A tyrosine sat on a target strand whose backbone was open to pairing with a binder strand. The target was phytanoyl-CoA dioxygenase (PhyH) from Micromonospora halophytica, and the binder was a 73-residue minibinder. All structures were modelled, and computation rather than measurement decided whether a change strengthened, weakened or maintained binding.

Target sequence: MTSASAIRDVASVVIGANAVLMEDKVTYKAALTEDAAWADLPILGEDVRKHSDAAYFAARGFGQVITMALCLDDCPAEAGALQVWPGSHERPARHQPTANQGPVVTDEDAPDEQAVTLEASAGTLLTWDAALVHASGPNRTDRPRRLLVLGYTASNA

Starting binder: MYTKEEILKKARENAKGQLERFPDLEAEYIPKEKGGIKAVKVVFAEPDNPDYPFITVLFLQKTGKVLFINDPH

At the start, binder Ile69 made a backbone hydrogen bond with that tyrosine, target Tyr28, and binder Leu67 paired likewise with target Ala30. The binder's first helix lay against target Leu21, Glu23 and Asp24. Each mutant was made from the template, the best design up to that point.

The mutant I37L with A39G left predicted binding essentially unchanged. In the binder's second strand, leucine rested against target Trp38 as isoleucine had, while Gly39 only grazed that ring and Ala39 had had no steady partner. The template was kept.

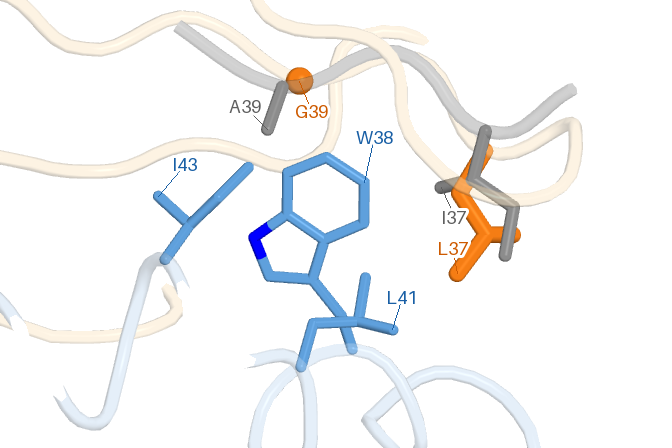
I37L and A39G near target Trp38, Leu41 and Ile43, with old side chains gray, new ones orange and target residues blue. Dashes in these pictures mark polar contacts in a single prediction; only those that persist from model to model count as bonds in the text.

R21A with Y52E greatly reduced predicted binding. Binder Arg21, in the helix, had touched target Leu21 and formed a salt bridge with Asp24, while binder Tyr52, in a loop, had lain against target Tyr56, Ala59 and Pro103. The mutant could not be placed reliably, and either loss could have been responsible.

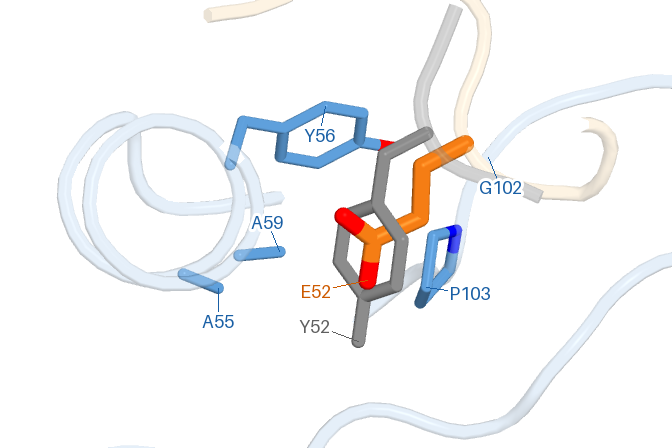
Y52E, overlaid on the template's pose, near target Tyr56, Ala59 and Pro103.

Under R21Y and N49M, predicted binding was reduced. Tyrosine could not replace the salt bridge to target Asp24, and methionine lacked the amide of binder Asn49, a loop residue that had hydrogen-bonded to the backbone of target Ala59. No dependable pose emerged, so the cause remained uncertain.

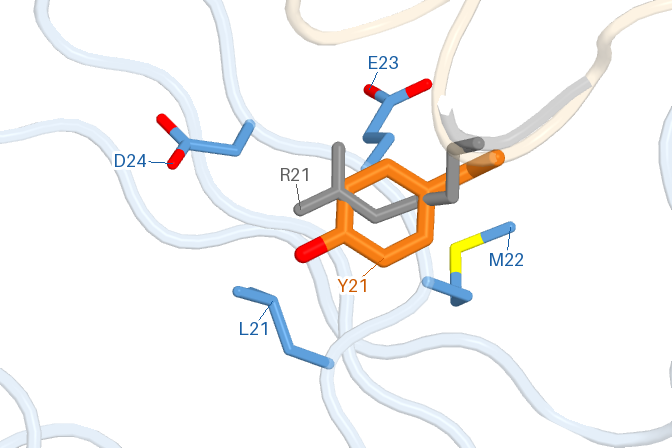
R21Y beside target Leu21, Met22, Glu23 and Asp24.

K34E with F68S improved predicted binding, and this mutant became the template. In the binder's first strand, Lys34 had touched target Pro42. Glutamate lay along target Leu41, Ile43 and Leu44 and hydrogen-bonded to the backbone of the last two, plausibly because a carboxylate suits exposed backbone NH groups. In the fourth strand, Ser68 gave up the phenylalanine's contact with target Lys29. The contacts pointed toward Glu34, though neither change was tested alone.

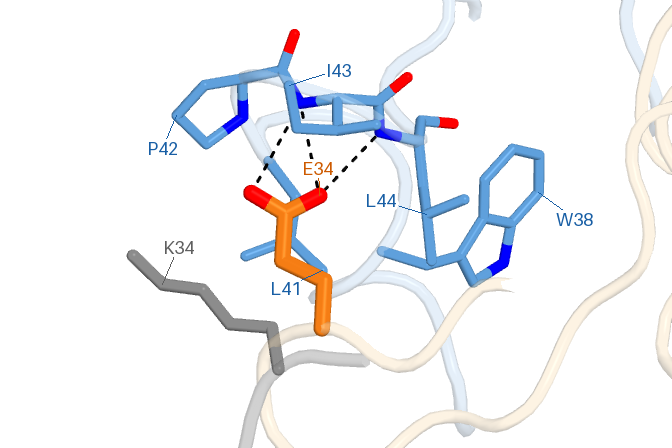
K34E beside target Leu41, Pro42, Ile43 and Leu44.

L67R and I69L together reduced predicted binding sharply. Both binder residues had paired with the target strand, with Leu67 also touching target Trp38 and Ile69 touching target Tyr28. The mutant had no trustworthy pose. A charge in a nonpolar contact, or the loss of a strand-favoring branched residue, may have upset the pairing.

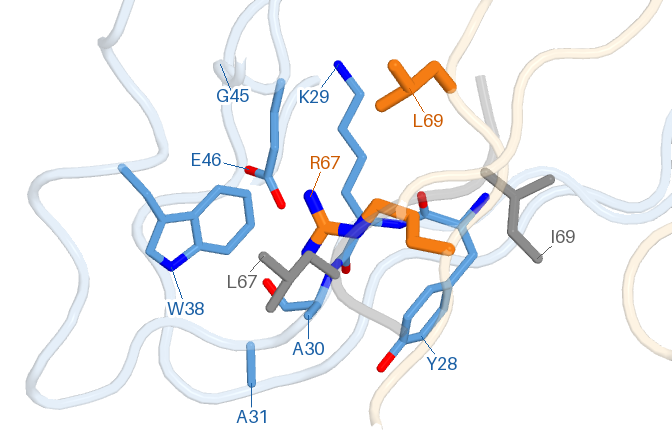
L67R and I69L, overlaid on the template's pose, near target Tyr28, Ala30 and Trp38.

With G17N and R21M in the helix, predicted binding was improved. Binder Gly17 had made no lasting contact, whereas asparagine hydrogen-bonded to target Asp24. Methionine lost the arginine's salt bridge but still lay along target Leu21 through Asp24. The pair seemed to divide the polar and nonpolar work between them, and both were carried forward.

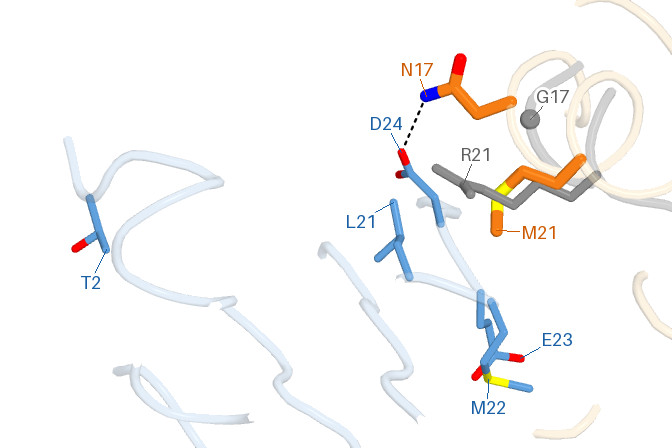
R21M and G17N beside target Leu21, Met22, Glu23 and Asp24.

E34I with H73N reduced predicted binding. Binder Ile34 still touched target Leu41 and Ile43, but its nonpolar side chain could not keep the hydrogen bonds to the target backbone. At the binder's C-terminus, residue 73 left target Asp53 for Arg49 and Gln101. Either difference may have mattered.

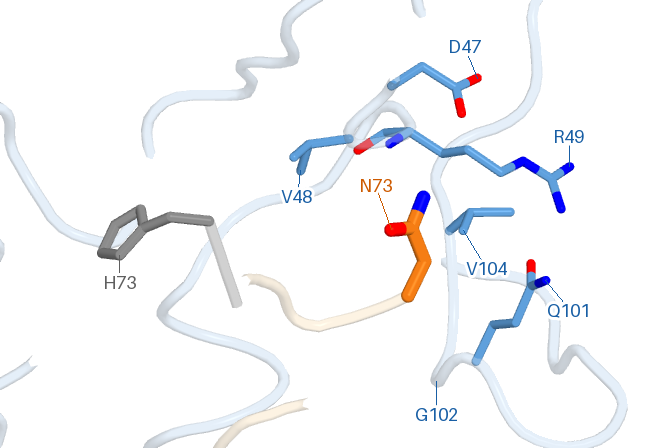
H73N, with the template overlaid on the new pose, near target Arg49 and Gln101.

E46P with V66L improved predicted binding and gave the next template. Both changes lay in binder loops. Glu46 had rested on target Arg60, which proline hardly reached, and Leu66 met target Tyr28 as valine had. Elsewhere, binder Gln18 gained hydrogen bonds to target Glu23 and Asp24. Loop stiffening or a fuller fit against the tyrosine was possible, but the local contacts did not explain the gain.

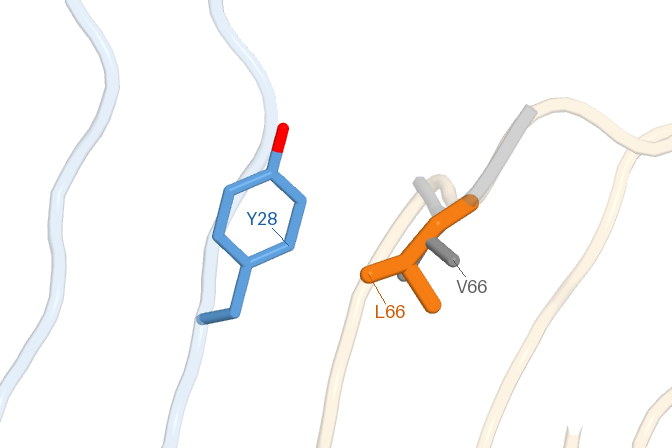
V66L beside target Tyr28.

After N17S and E34D, predicted binding was reduced. Binder Ser17 still touched target Asp24 but lost the hydrogen bond. Binder Asp34 kept its bonds to the target backbone but no longer touched Pro42. Both side chains were shorter, which suggested that reach mattered at one or both sites.

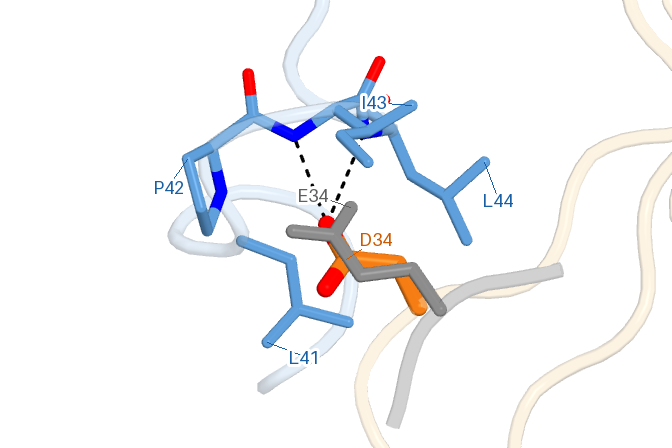
E34D beside target Leu41, Pro42, Ile43 and Leu44.

Y52F with L66F greatly reduced predicted binding. Binder residue 52 still met target Ala55, Tyr56 and Pro103, and residue 66 still met target Tyr28, so the contacts offered no explanation. The missing hydroxyl and the added bulk both remained candidates.

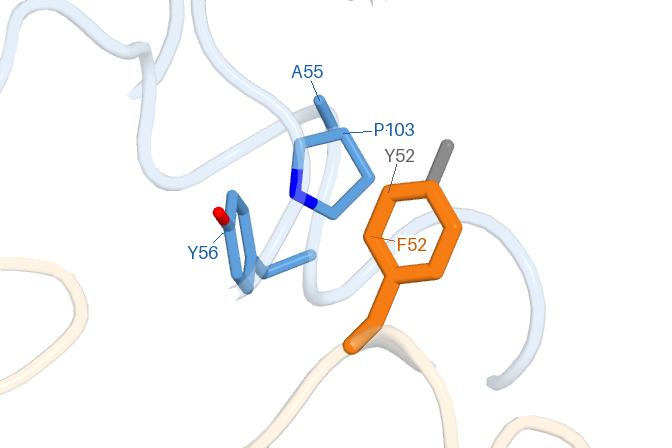
Y52F among target Ala55, Tyr56 and Pro103.

For D51L with H73L, predicted binding was reduced. Binder loop residue 51 stayed at the fringe of the interface. The backbone of binder His73 had hydrogen-bonded to target Lys25 and Asp53, whereas leucine only leaned on target Tyr56 and Phe57. The binder also shifted, and its Gln18 lost hydrogen bonds to target Glu23 and Asp24.

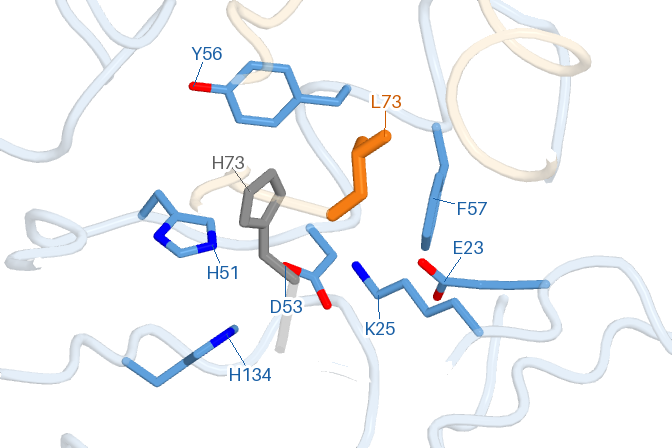
H73L near target Lys25, Asp53, Tyr56 and Phe57.

M21N with D24N produced a large reduction in predicted binding. The binder's own Asp24, in a loop, had formed a salt bridge with target Arg60, and its neutral replacement found no steady partner. Binder Asn21 left target Leu21 through Asp24 and bonded to Arg60 instead. The pose moved and the helix lost hydrogen bonds, perhaps because two anchors were removed at once.

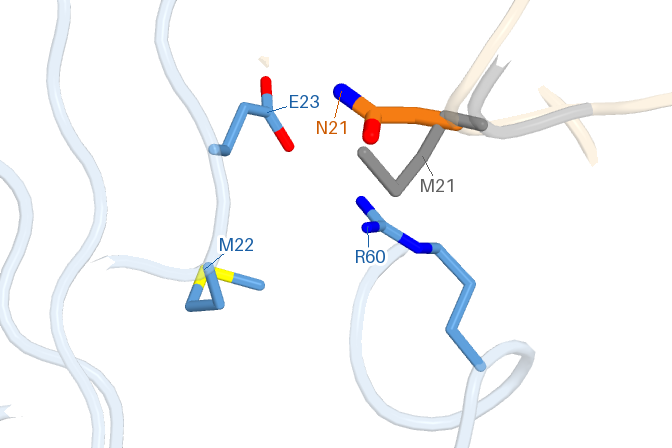
M21N, with the template overlaid on the new pose, near target Met22, Glu23 and Arg60.

D71G and H73S, in the binder's tail, improved predicted binding and entered the template. Binder Asp71 had only brushed the target, but glycine made a backbone hydrogen bond to target Lys25. Ser73 kept the backbone bond to target Asp53, and the intervening Pro72 settled against target Asp53 and Phe57. Smaller residues probably let the tail fit more closely, although binder Gln18 lost its bond to target Glu23.

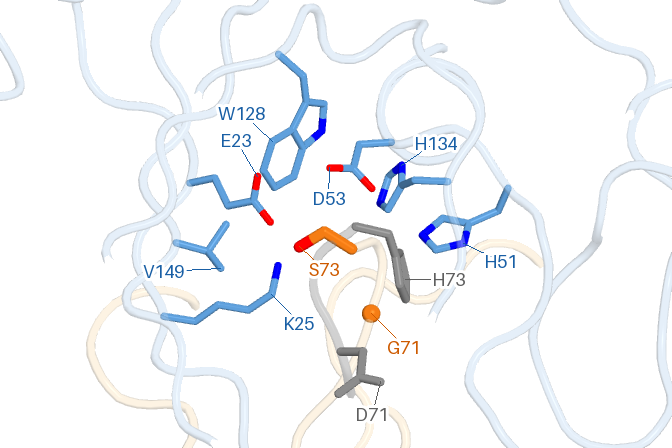
H73S and D71G near target Lys25, His51 and Asp53.

With E34Q and F54Y, predicted binding was about unchanged, and the template stood. Binder Gln34 kept the hydrogen bonds to the backbone of target Ile43 and Leu44, suggesting that length and polarity mattered more than charge. In the third strand, Tyr54 retained the phenylalanine's contacts with target Phe57 and Arg60 and added hydrogen bonds to Arg60 and the Tyr56 backbone. Binder Asp48 lost its salt bridge to that arginine, possibly offsetting the additions.

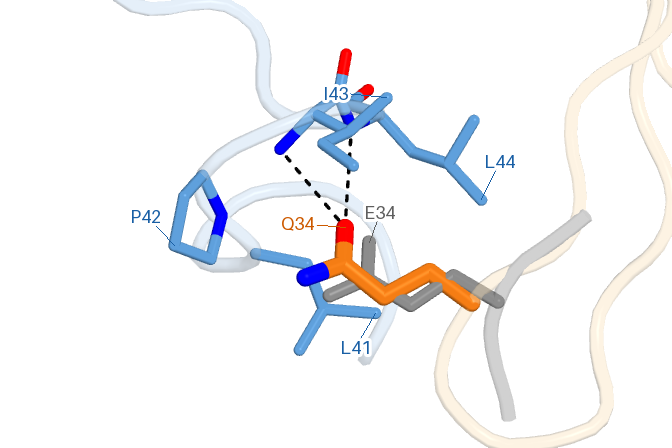
E34Q beside target Leu41, Pro42, Ile43 and Leu44.

M21K with I55V left predicted binding roughly unchanged and was not adopted. Binder Lys21 kept the methionine's contact with target Leu21, presumably through its long aliphatic stem, and traded target Met22 and Glu23 for Asp24. In the third strand, Val55 scarcely reached target Lys25, on which isoleucine had rested.

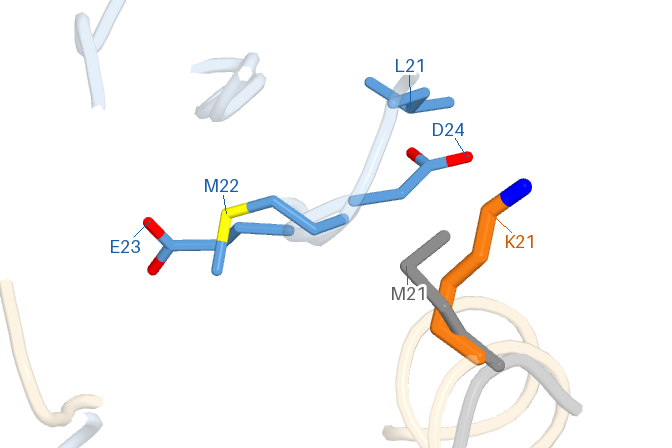
M21K beside target Leu21, Met22, Glu23 and Asp24.

Pairing D51L with I69V gave practically unchanged predicted binding, so the template remained. Binder Val69, branched like isoleucine, preserved the contacts with target Thr27 and Tyr28 and the backbone pairing. Binder Leu51 was peripheral, and its tolerance here implicated H73L in the earlier reduction.

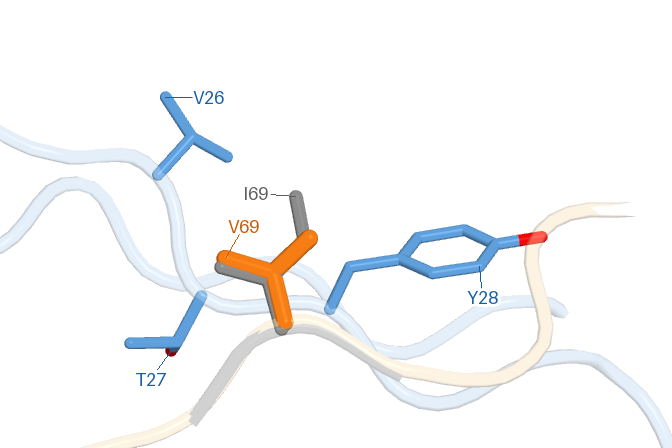
I69V beside target Val26, Thr27 and Tyr28.

D51S with K65A left predicted binding effectively unchanged. Binder residue 51 skimmed target Gly102 and Pro103 before and after, and Ala65 lost only the lysine's faint contacts with target Ala30, Ala31 and Thr33. Neither loop position appeared to contribute much, and neither change was kept.

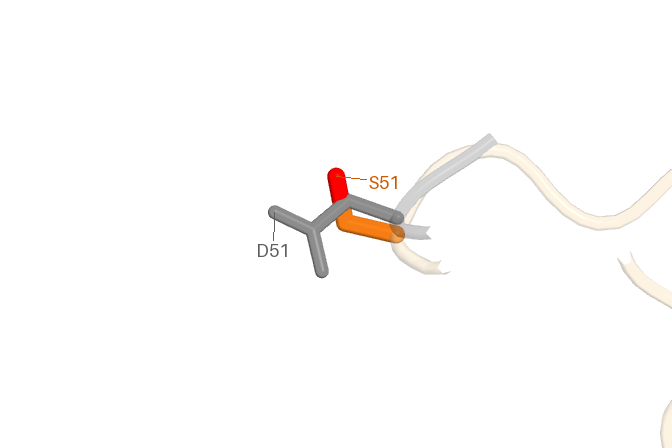
D51S, with no target residue close enough to be drawn.

The best design was the template carrying G17N, R21M, K34E, E46P, V66L, F68S, D71G and H73S. Its predicted binding was greatly improved over the start, and its interface was modelled with confidence.

Final binder: MYTKEEILKKARENAKNQLEMFPDLEAEYIPKEEGGIKAVKVVFAPPDNPDYPFITVLFLQKTGKLLSINGPS

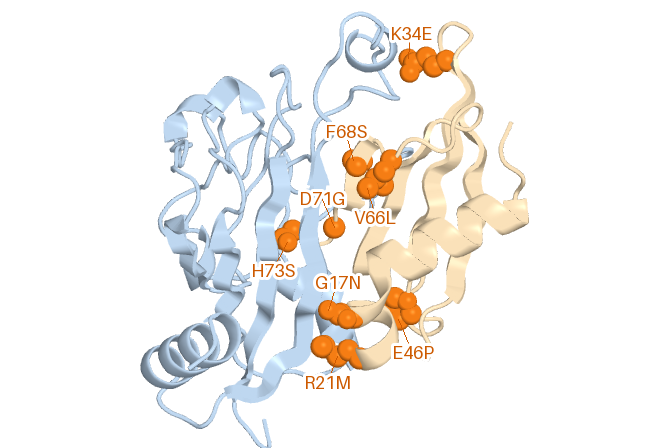
The final complex, with the target pale blue, the binder pale orange and side chains that differ from the start as orange spheres.

The predictions favored a binder strand paired with target Tyr28 and Ala30, with leucine at binder positions 66 and 67 and isoleucine or valine at 69. Binder position 34 did best with glutamate or glutamine reaching the backbone of target Ile43 and Leu44, alongside an aliphatic residue at 37 against target Trp38. In the helix, the preference was for Asn17 facing target Asp24 and a long, flexible methionine or lysine at 21. The best models also kept binder Asp24 against target Arg60, binder Tyr52 against target Tyr56 and Pro103, an aromatic ring at 54, and small tail residues whose backbone reached target Lys25 and Asp53.

Because changes came in pairs, individual liabilities were inferred. On the binder, the predictions disfavored alanine, asparagine or tyrosine at 21, shorter side chains at 17 and 34, a nonpolar residue at 34, loss of the charge at 24, replacement of Tyr52, phenylalanine at 66, arginine at 67 with leucine at 69, and leucine or asparagine at 73.